# Fitting a minibinder to a cyanovirin-N domain

How can a helical binder satisfy a surface where acidic and basic side chains lie close together, mixed with nonpolar patches and a glycine-rich loop? A charge that attracts one neighbour may repel the next. This is the problem posed by a site on a Cyanovirin-N domain-containing protein from leotiomyceta.

Target sequence: MSFHLSAEDIRIDDNHILRARLRNENGDWEDAEIDLNEHIGNEDGMIHWDGVNFSHSAENVTFSIEGGGQVPVLRTFLRSRDGEEFSRDVNLAERIENHNGRFVYV

Starting minibinder, 78 residues: QREHLSEEERKRNEAYEVEIERLQRKIRDAKEALERSRRRSRKAGVESPEERALRERILVLYSNYLTTLSELLAARNQ

Predicted structure:
Amino acid sequence: MSFHLSAEDIRIDDNHILRARLRNENGDWEDAEIDLNEHIGNEDGMIHWDGVNFSHSAENVTFSIEGGGQVPVLRTFLRSRDGEEFSRDVNLAERIENHNGRFVYV
Amino acid sequence: QREHLSEEERKRNEAYEVEIERLQRKIRDAKEALERSRRRSRKAGVESPEERALRERILVLYSNYLTTLSELLAARNQ
């Protein structure tokens, strides 16, 4: 299940910590966080999963719900090896889920 | 036809449309990165590991694009 449909107060703190209140299996809300620097990287200005430390070469990391409230998007500028900055984005629901009130990288 | 869609259906369709546009941009970006990588190559006709990874990334993106498009078309035909 896409995590944003069972989450409130979704934000990215310090350019790399995804935080929210997540609904658990009992219907209760829990504070949850996951460090995106453990899971997202920058390869020559390209954002990618299964990497690390993307925020070390990123500027202006933002979070927004797009697509009529259905798509949880991270947006940022990433530097390439040549020093150019590129506007990049990723749908966090591709690899982040809510499992019983906790973020899980899948 | 669109006038009879519920608010939930409209939001769902809009989400697919946004995701399709994002995937198209990601495909374009990956192709541009592949071209940059090719220009750095000093040995014509030999694909670097970086170039191979980018080609494989582009294939994954096309697969995601086709899946998302199929889901939107199925949703609109219901």

All structures and binding outcomes here are computed predictions, not laboratory measurements. Each step makes one mutation in the template, meaning the best design so far, and is judged against it.

## 1. E to Y at position 19

On the binder's first helix, E19 rests against the target's N91 and hydrogen-bonds to it, close to the like-charged target residue E94. How does Y here affect recognition of the target?

Predicted recognition suffers. The variant has no reliable bound arrangement, so its contacts are unknown. The bulky ring may be unable to reproduce the bond to N91.

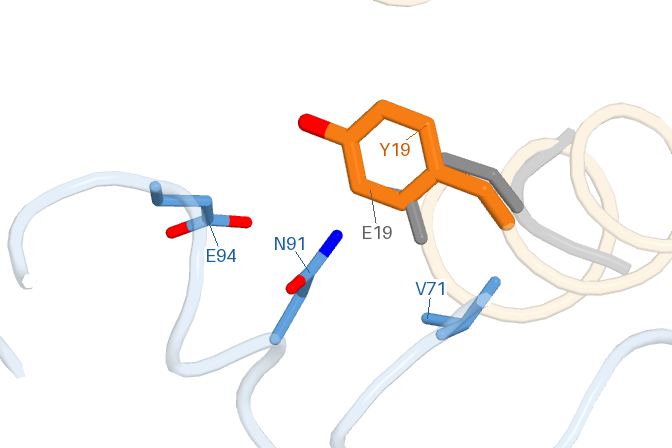
E to Y at position 19, overlaid on the template's pose, with the old side chain gray, the new one orange and target residues V71, N91 and E94 blue. Throughout, dashed lines are the polar contacts of just the one model drawn; only those that persist from model to model count as bonds in the text.

## 2. R to E at position 40

Binder R40, on the first helix, forms salt bridges with the target's loop residues D44 and D82, near target R81. Is E a help, a hindrance or neither?

A hindrance to predicted binding, with no dependable placement on the target. Reversing the charge probably turns attraction to D44 and D82 into repulsion, outweighing any benefit from R81.

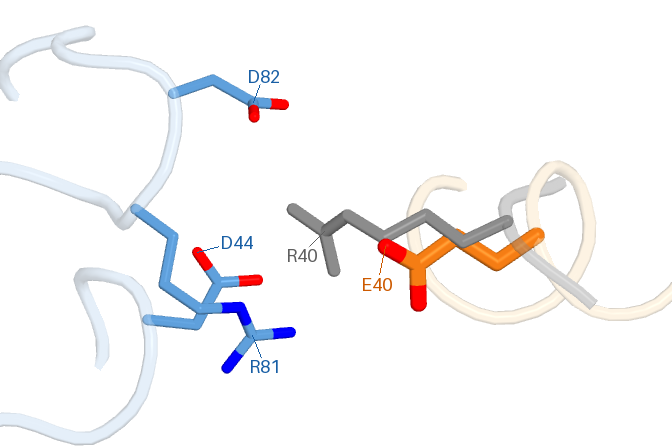
R to E at position 40, with target residues D44, R81 and D82.

## 3. V to N at position 18

The first helix's V18 lies against G67 in the target's glycine-rich loop. Does N here hurt binding?

Yes, it is predicted to hurt, and the binder's position becomes uncertain. N is more polar than V and less compactly branched, so it may fit poorly against the loop's backbone.

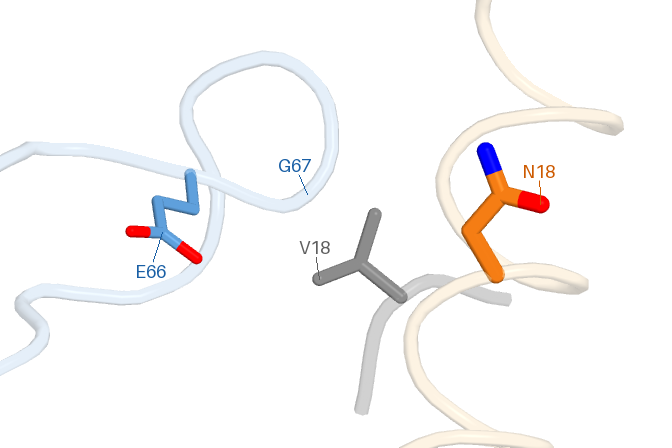
V to N at position 18, with target residues E66 and G67.

## 4. D to W at position 29

Binder D29, on the first helix, touches target M46 and R88 and forms a salt bridge with the latter. Assume W is introduced. Is binding predicted to drop?

Yes, it is, and no convincing complex emerges. W could in principle suit the nonpolar M46, but it gives up the salt bridge and may be too large.

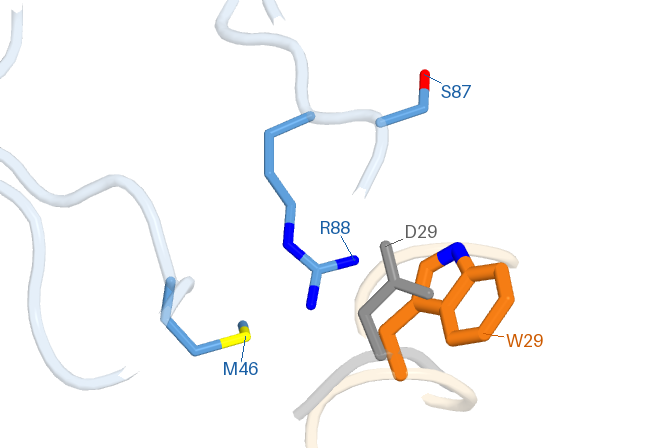
D to W at position 29, overlaid on the template's pose, with target residues M46, S87 and R88.

## 5. D to S at position 29

The template still has D29 against target M46 and paired with target R88. What does the small, polar S do to recognition?

Modelled recognition suffers, and the binder cannot be placed reliably. Since both a large and a small neutral residue fare worse, losing the charge opposite R88 is the likeliest shared cause.

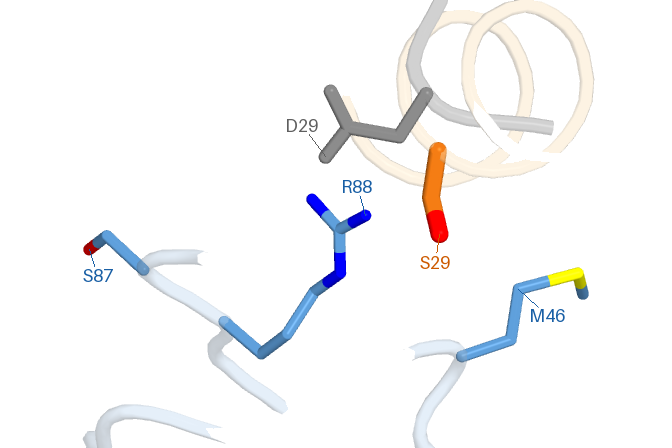
D to S at position 29, with target residues M46, S87 and R88.

## 6. A to E at position 33

One helical turn along, binder A33 sits against target M46. What is the verdict on E: help, hindrance or neither?

The prediction is a hindrance, with the bound geometry unresolved. A longer, charged side chain probably suits this nonpolar contact poorly, and the target's nearby D44 may repel it.

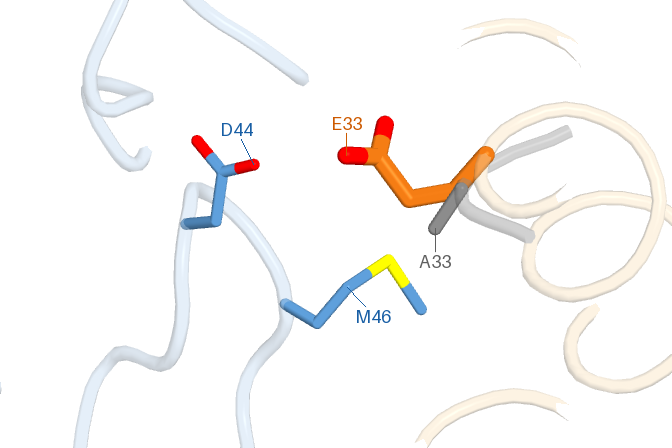
A to E at position 33, with target residues D44 and M46.

## 7. E to R at position 50

On the binder's second helix, E50 forms a salt bridge with target R81 and lies near the acidic target residues E43 and D44. Does R hurt binding?

No, it is predicted to help, and this variant becomes the template. R50 lies against E43, forming a salt bridge with its side chain and a hydrogen bond to its backbone. Replacing repulsion with attraction apparently outweighs losing the R81 bridge and, elsewhere, the packing of binder E19 against target N91.

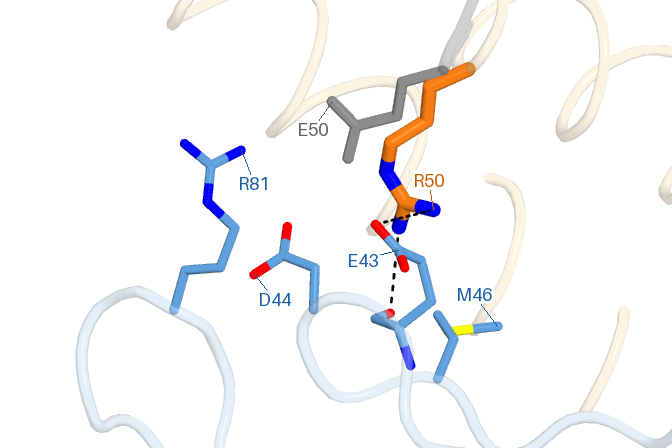
E to R at position 50, with target residues E43, D44, M46 and R81.

## 8. E to G at position 14

Early in the first helix, binder E14 leans on target G67 and G68. Suppose G takes its place. Is binding predicted to drop?

Yes, a drop is predicted, with no trustworthy docking arrangement. Removing the side chain probably costs contact with the loop, and G may also loosen the helix.

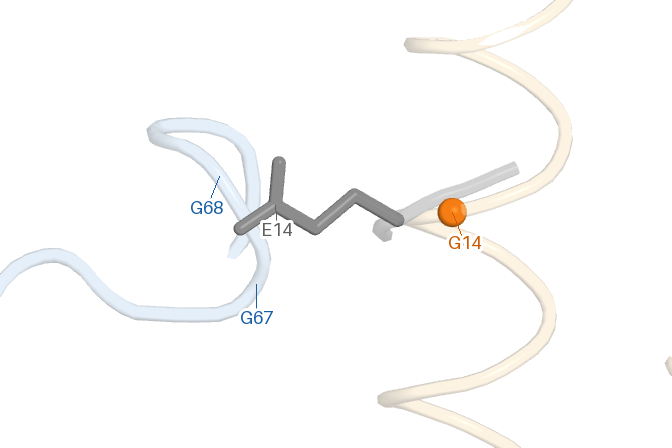
E to G at position 14, with target residues G67 and G68.

## 9. A to G at position 15

The neighbouring binder residue, A15, touches target Q70. How does G here change recognition?

Predicted recognition improves greatly, and G15 joins R50 in the template. Its backbone hydrogen-bonds to that of target G67, a bond also seen with A15 in the starting design, and binder K11 gains contact with target G68. Removing the methyl group may let helix and loop settle together more closely, although the contacts alone do not explain so large a gain.

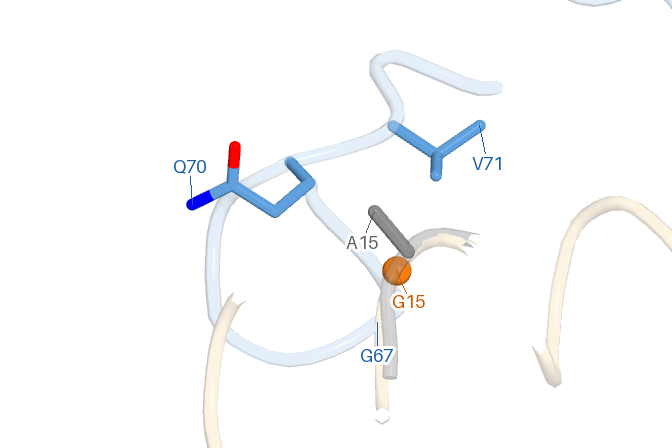
A to G at position 15, with target residues G67, Q70 and V71.

## 10. E to M at position 14

Binder E14 still lies across target G67 and G68. Is M a help, a hindrance or neither?

Neither, really: predicted binding is about the same, and the template keeps E. M14 touches the same glycines. Taken with step 8, this suggests that a side chain long enough to reach the loop matters more than its charge.

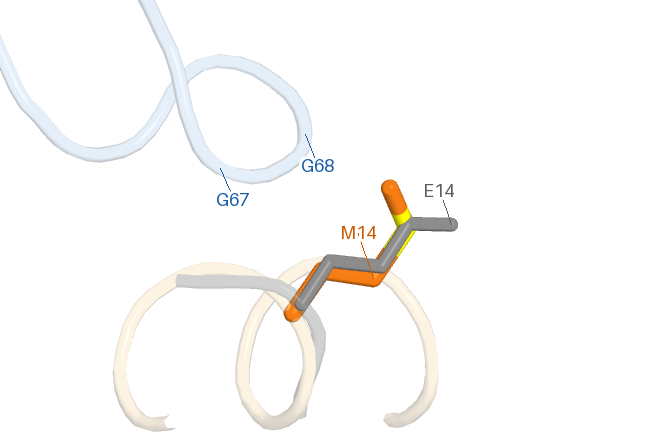
E to M at position 14, with target residues G67 and G68.

## 11. E to A at position 19

In this template, E19 hydrogen-bonds to target N91 and remains near target E94. Does trimming it to A hurt binding?

Yes, predicted binding is badly hurt, and no well-defined complex results. Any relief from repulsion by E94 seems to count for much less than the lost hydrogen bond.

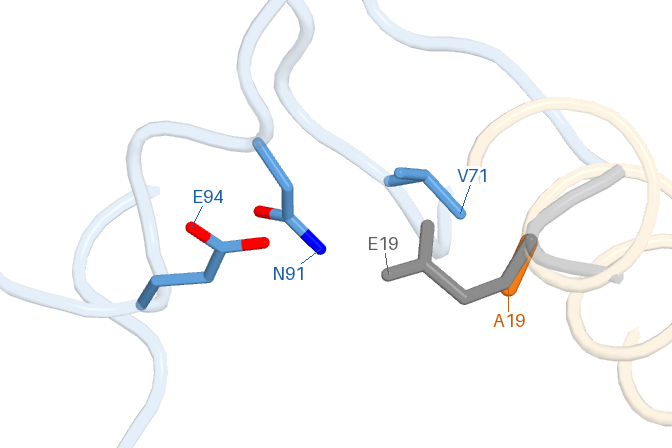
E to A at position 19, overlaid on the template's pose, with target residues V71, N91 and E94.

## 12. E to R at position 19

Binder E19 bonds to target N91 while sharing the charge of target E94. Assume R is introduced. Is binding predicted to drop?

Yes, it is predicted to drop sharply, leaving the binder's placement in doubt. R might have paired with E94, but its side chain cannot accept a hydrogen bond as E does, which may be what N91 requires.

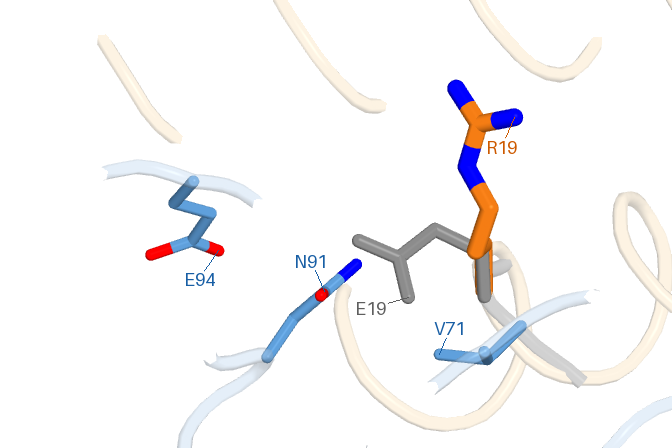
E to R at position 19, overlaid on the template's pose, with target residues V71, N91 and E94.

## 13. A to R at position 53

A53, on the binder's second helix, makes no consistent contact with the target. What effect does R have on recognition?

Computed recognition improves, and R53 is carried forward. It forms a salt bridge with target E43, as binder R57 now does too. Binder E19 gains packing against target V71, and binder K26 against target D89.

In exchange, binder K11 and D29 lose their packing against target G68 and R88 respectively, and binder R50 loses its bond to E43's backbone. Extra positive charge around E43 is the likely benefit, though the other adjustments may contribute.

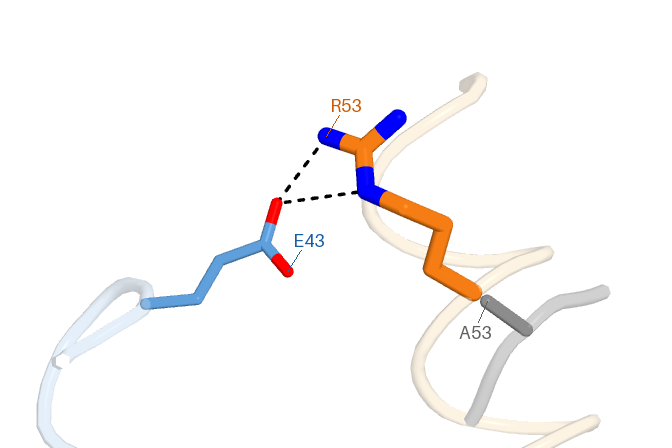
A to R at position 53, with target residue E43.

## 14. E to A at position 19

Binder E19 now rests against target V71 and N91, still hydrogen-bonded to N91 and near target E94. In this setting, is A a help, a hindrance or neither?

A severe hindrance to predicted binding, with no credible bound structure. The added salt bridges on the second helix apparently cannot make up for what E19 supplies.

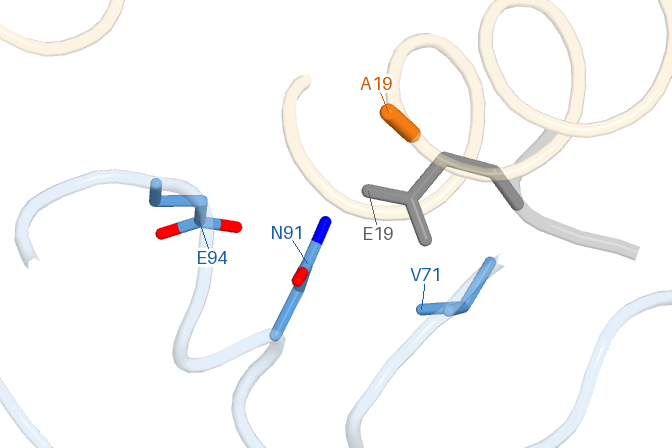
E to A at position 19, with target residues V71, N91 and E94.

## 15. V to T at position 18

Binder V18 continues to touch target G67. Does T hurt binding?

No, predicted binding is essentially unchanged, and V stays in the template. T18 keeps the G67 contact. T shares V's branched shape whereas N does not, suggesting that shape matters more than polarity, although step 3 uses a different template.

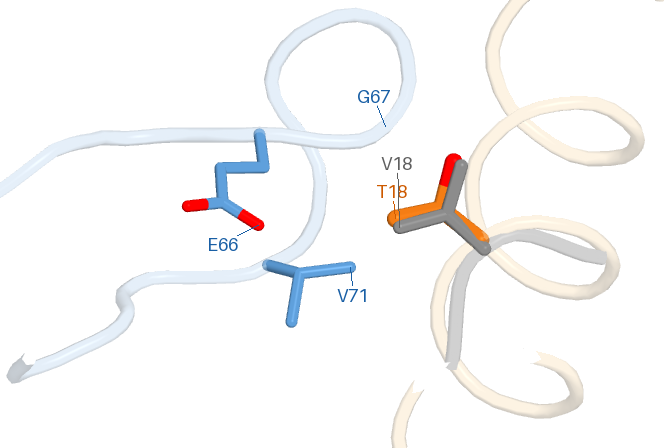
V to T at position 18, with target residues E66, G67 and V71.

## 16. E to D at position 19

Binder E19 reaches target V71 and hydrogen-bonds to target N91. Suppose it becomes D, with the same charge and one carbon fewer. Is binding predicted to drop?

Yes, a steep drop is predicted. The binder shifts, and D19 touches target G67 instead. Binder E14 loses contact with target G67 and G68, and binder G15 loses its backbone bond to G67.

Binder K26 and R57 gain salt bridges to target D89 and E94 respectively, and binder D29 again packs against target R88, but these gains do not compensate. Charge alone seems insufficient without E's reach.

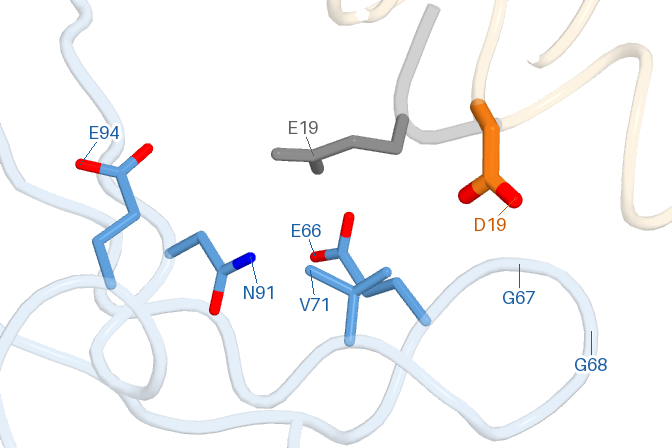
E to D at position 19, with target residues E66, G67, G68, V71, N91 and E94.

## 17. K to R at position 11

On the first helix, binder K11 only grazes target G67, G68 and Q70. How does R affect recognition?

Recognition looks essentially the same in the prediction, so the template keeps K. R11 brushes the same residues just as lightly. Exchanging one long, positive side chain for another probably matters little at the interface's edge.

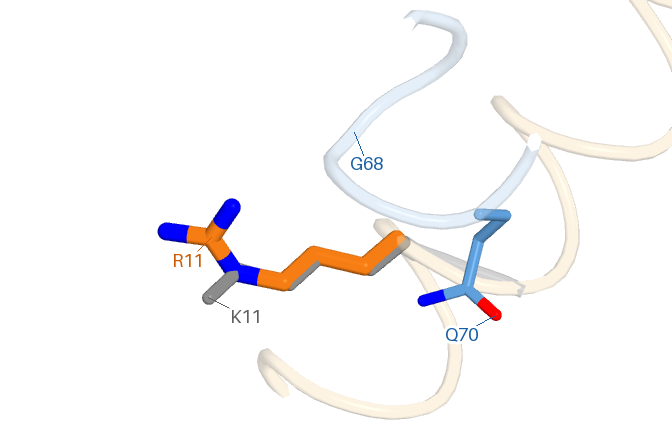
K to R at position 11, with target residues G68 and Q70.

## 18. E to M at position 19

Binder E19 combines packing against target V71 and N91 with a hydrogen bond to N91. Does M, similar in length but nonpolar, hurt binding?

Yes, modelled binding is far worse, with no reliable position for the binder, and E stays. Together, the mutations here suggest that this position needs both a carboxylate and the length to deliver it to N91.

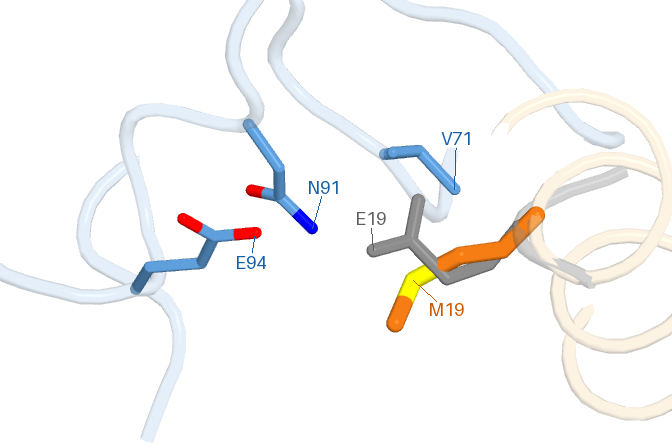
E to M at position 19, overlaid on the template's pose, with target residues V71, N91 and E94.

## What this target wants from a binder

The best design of the series combines A to G at position 15, E to R at position 50 and A to R at position 53. Its predicted binding is far better than the starting design's, and its interface is modelled with confidence.

Final sequence: QREHLSEEERKRNEGYEVEIERLQRKIRDAKEALERSRRRSRKAGVESPRERRLRERILVLYSNYLTTLSELLAARNQ

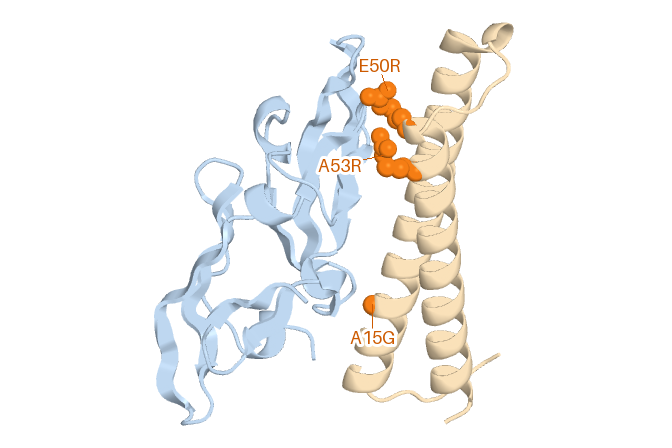
The whole final complex, with the target pale blue, the binder pale orange and the side chains that differ from the start as orange spheres.

Against the target's G67 and G68 loop, the predictions favor a close fit: G at binder position 15, a long side chain such as E or M at 14, and a branched V or T at 18. At the peripheral position 11, K and R serve about equally. Position 19 favors E over every alternative tried, probably because it both packs against target V71 and hydrogen-bonds to target N91.

Further along the first helix, the predictions favor acidic D29 opposite target R88, small A33 against target M46, and basic R40 opposite target D44 and D82. Binder R22 bridges to target D89 and E94, binder K26 bonds to D89's backbone, and binder R36 rests on target F86, though no step tests these positions. On the second helix, positive charge is favored around target E43, supplied by R50 and R53 alongside the existing R57.

The predictions argue against replacing binder E19, even with D, against neutral W or S at 29, and against E at 33, 40 or 50. They also disfavor N at 18 and G at 14, even though G is preferred just one position along.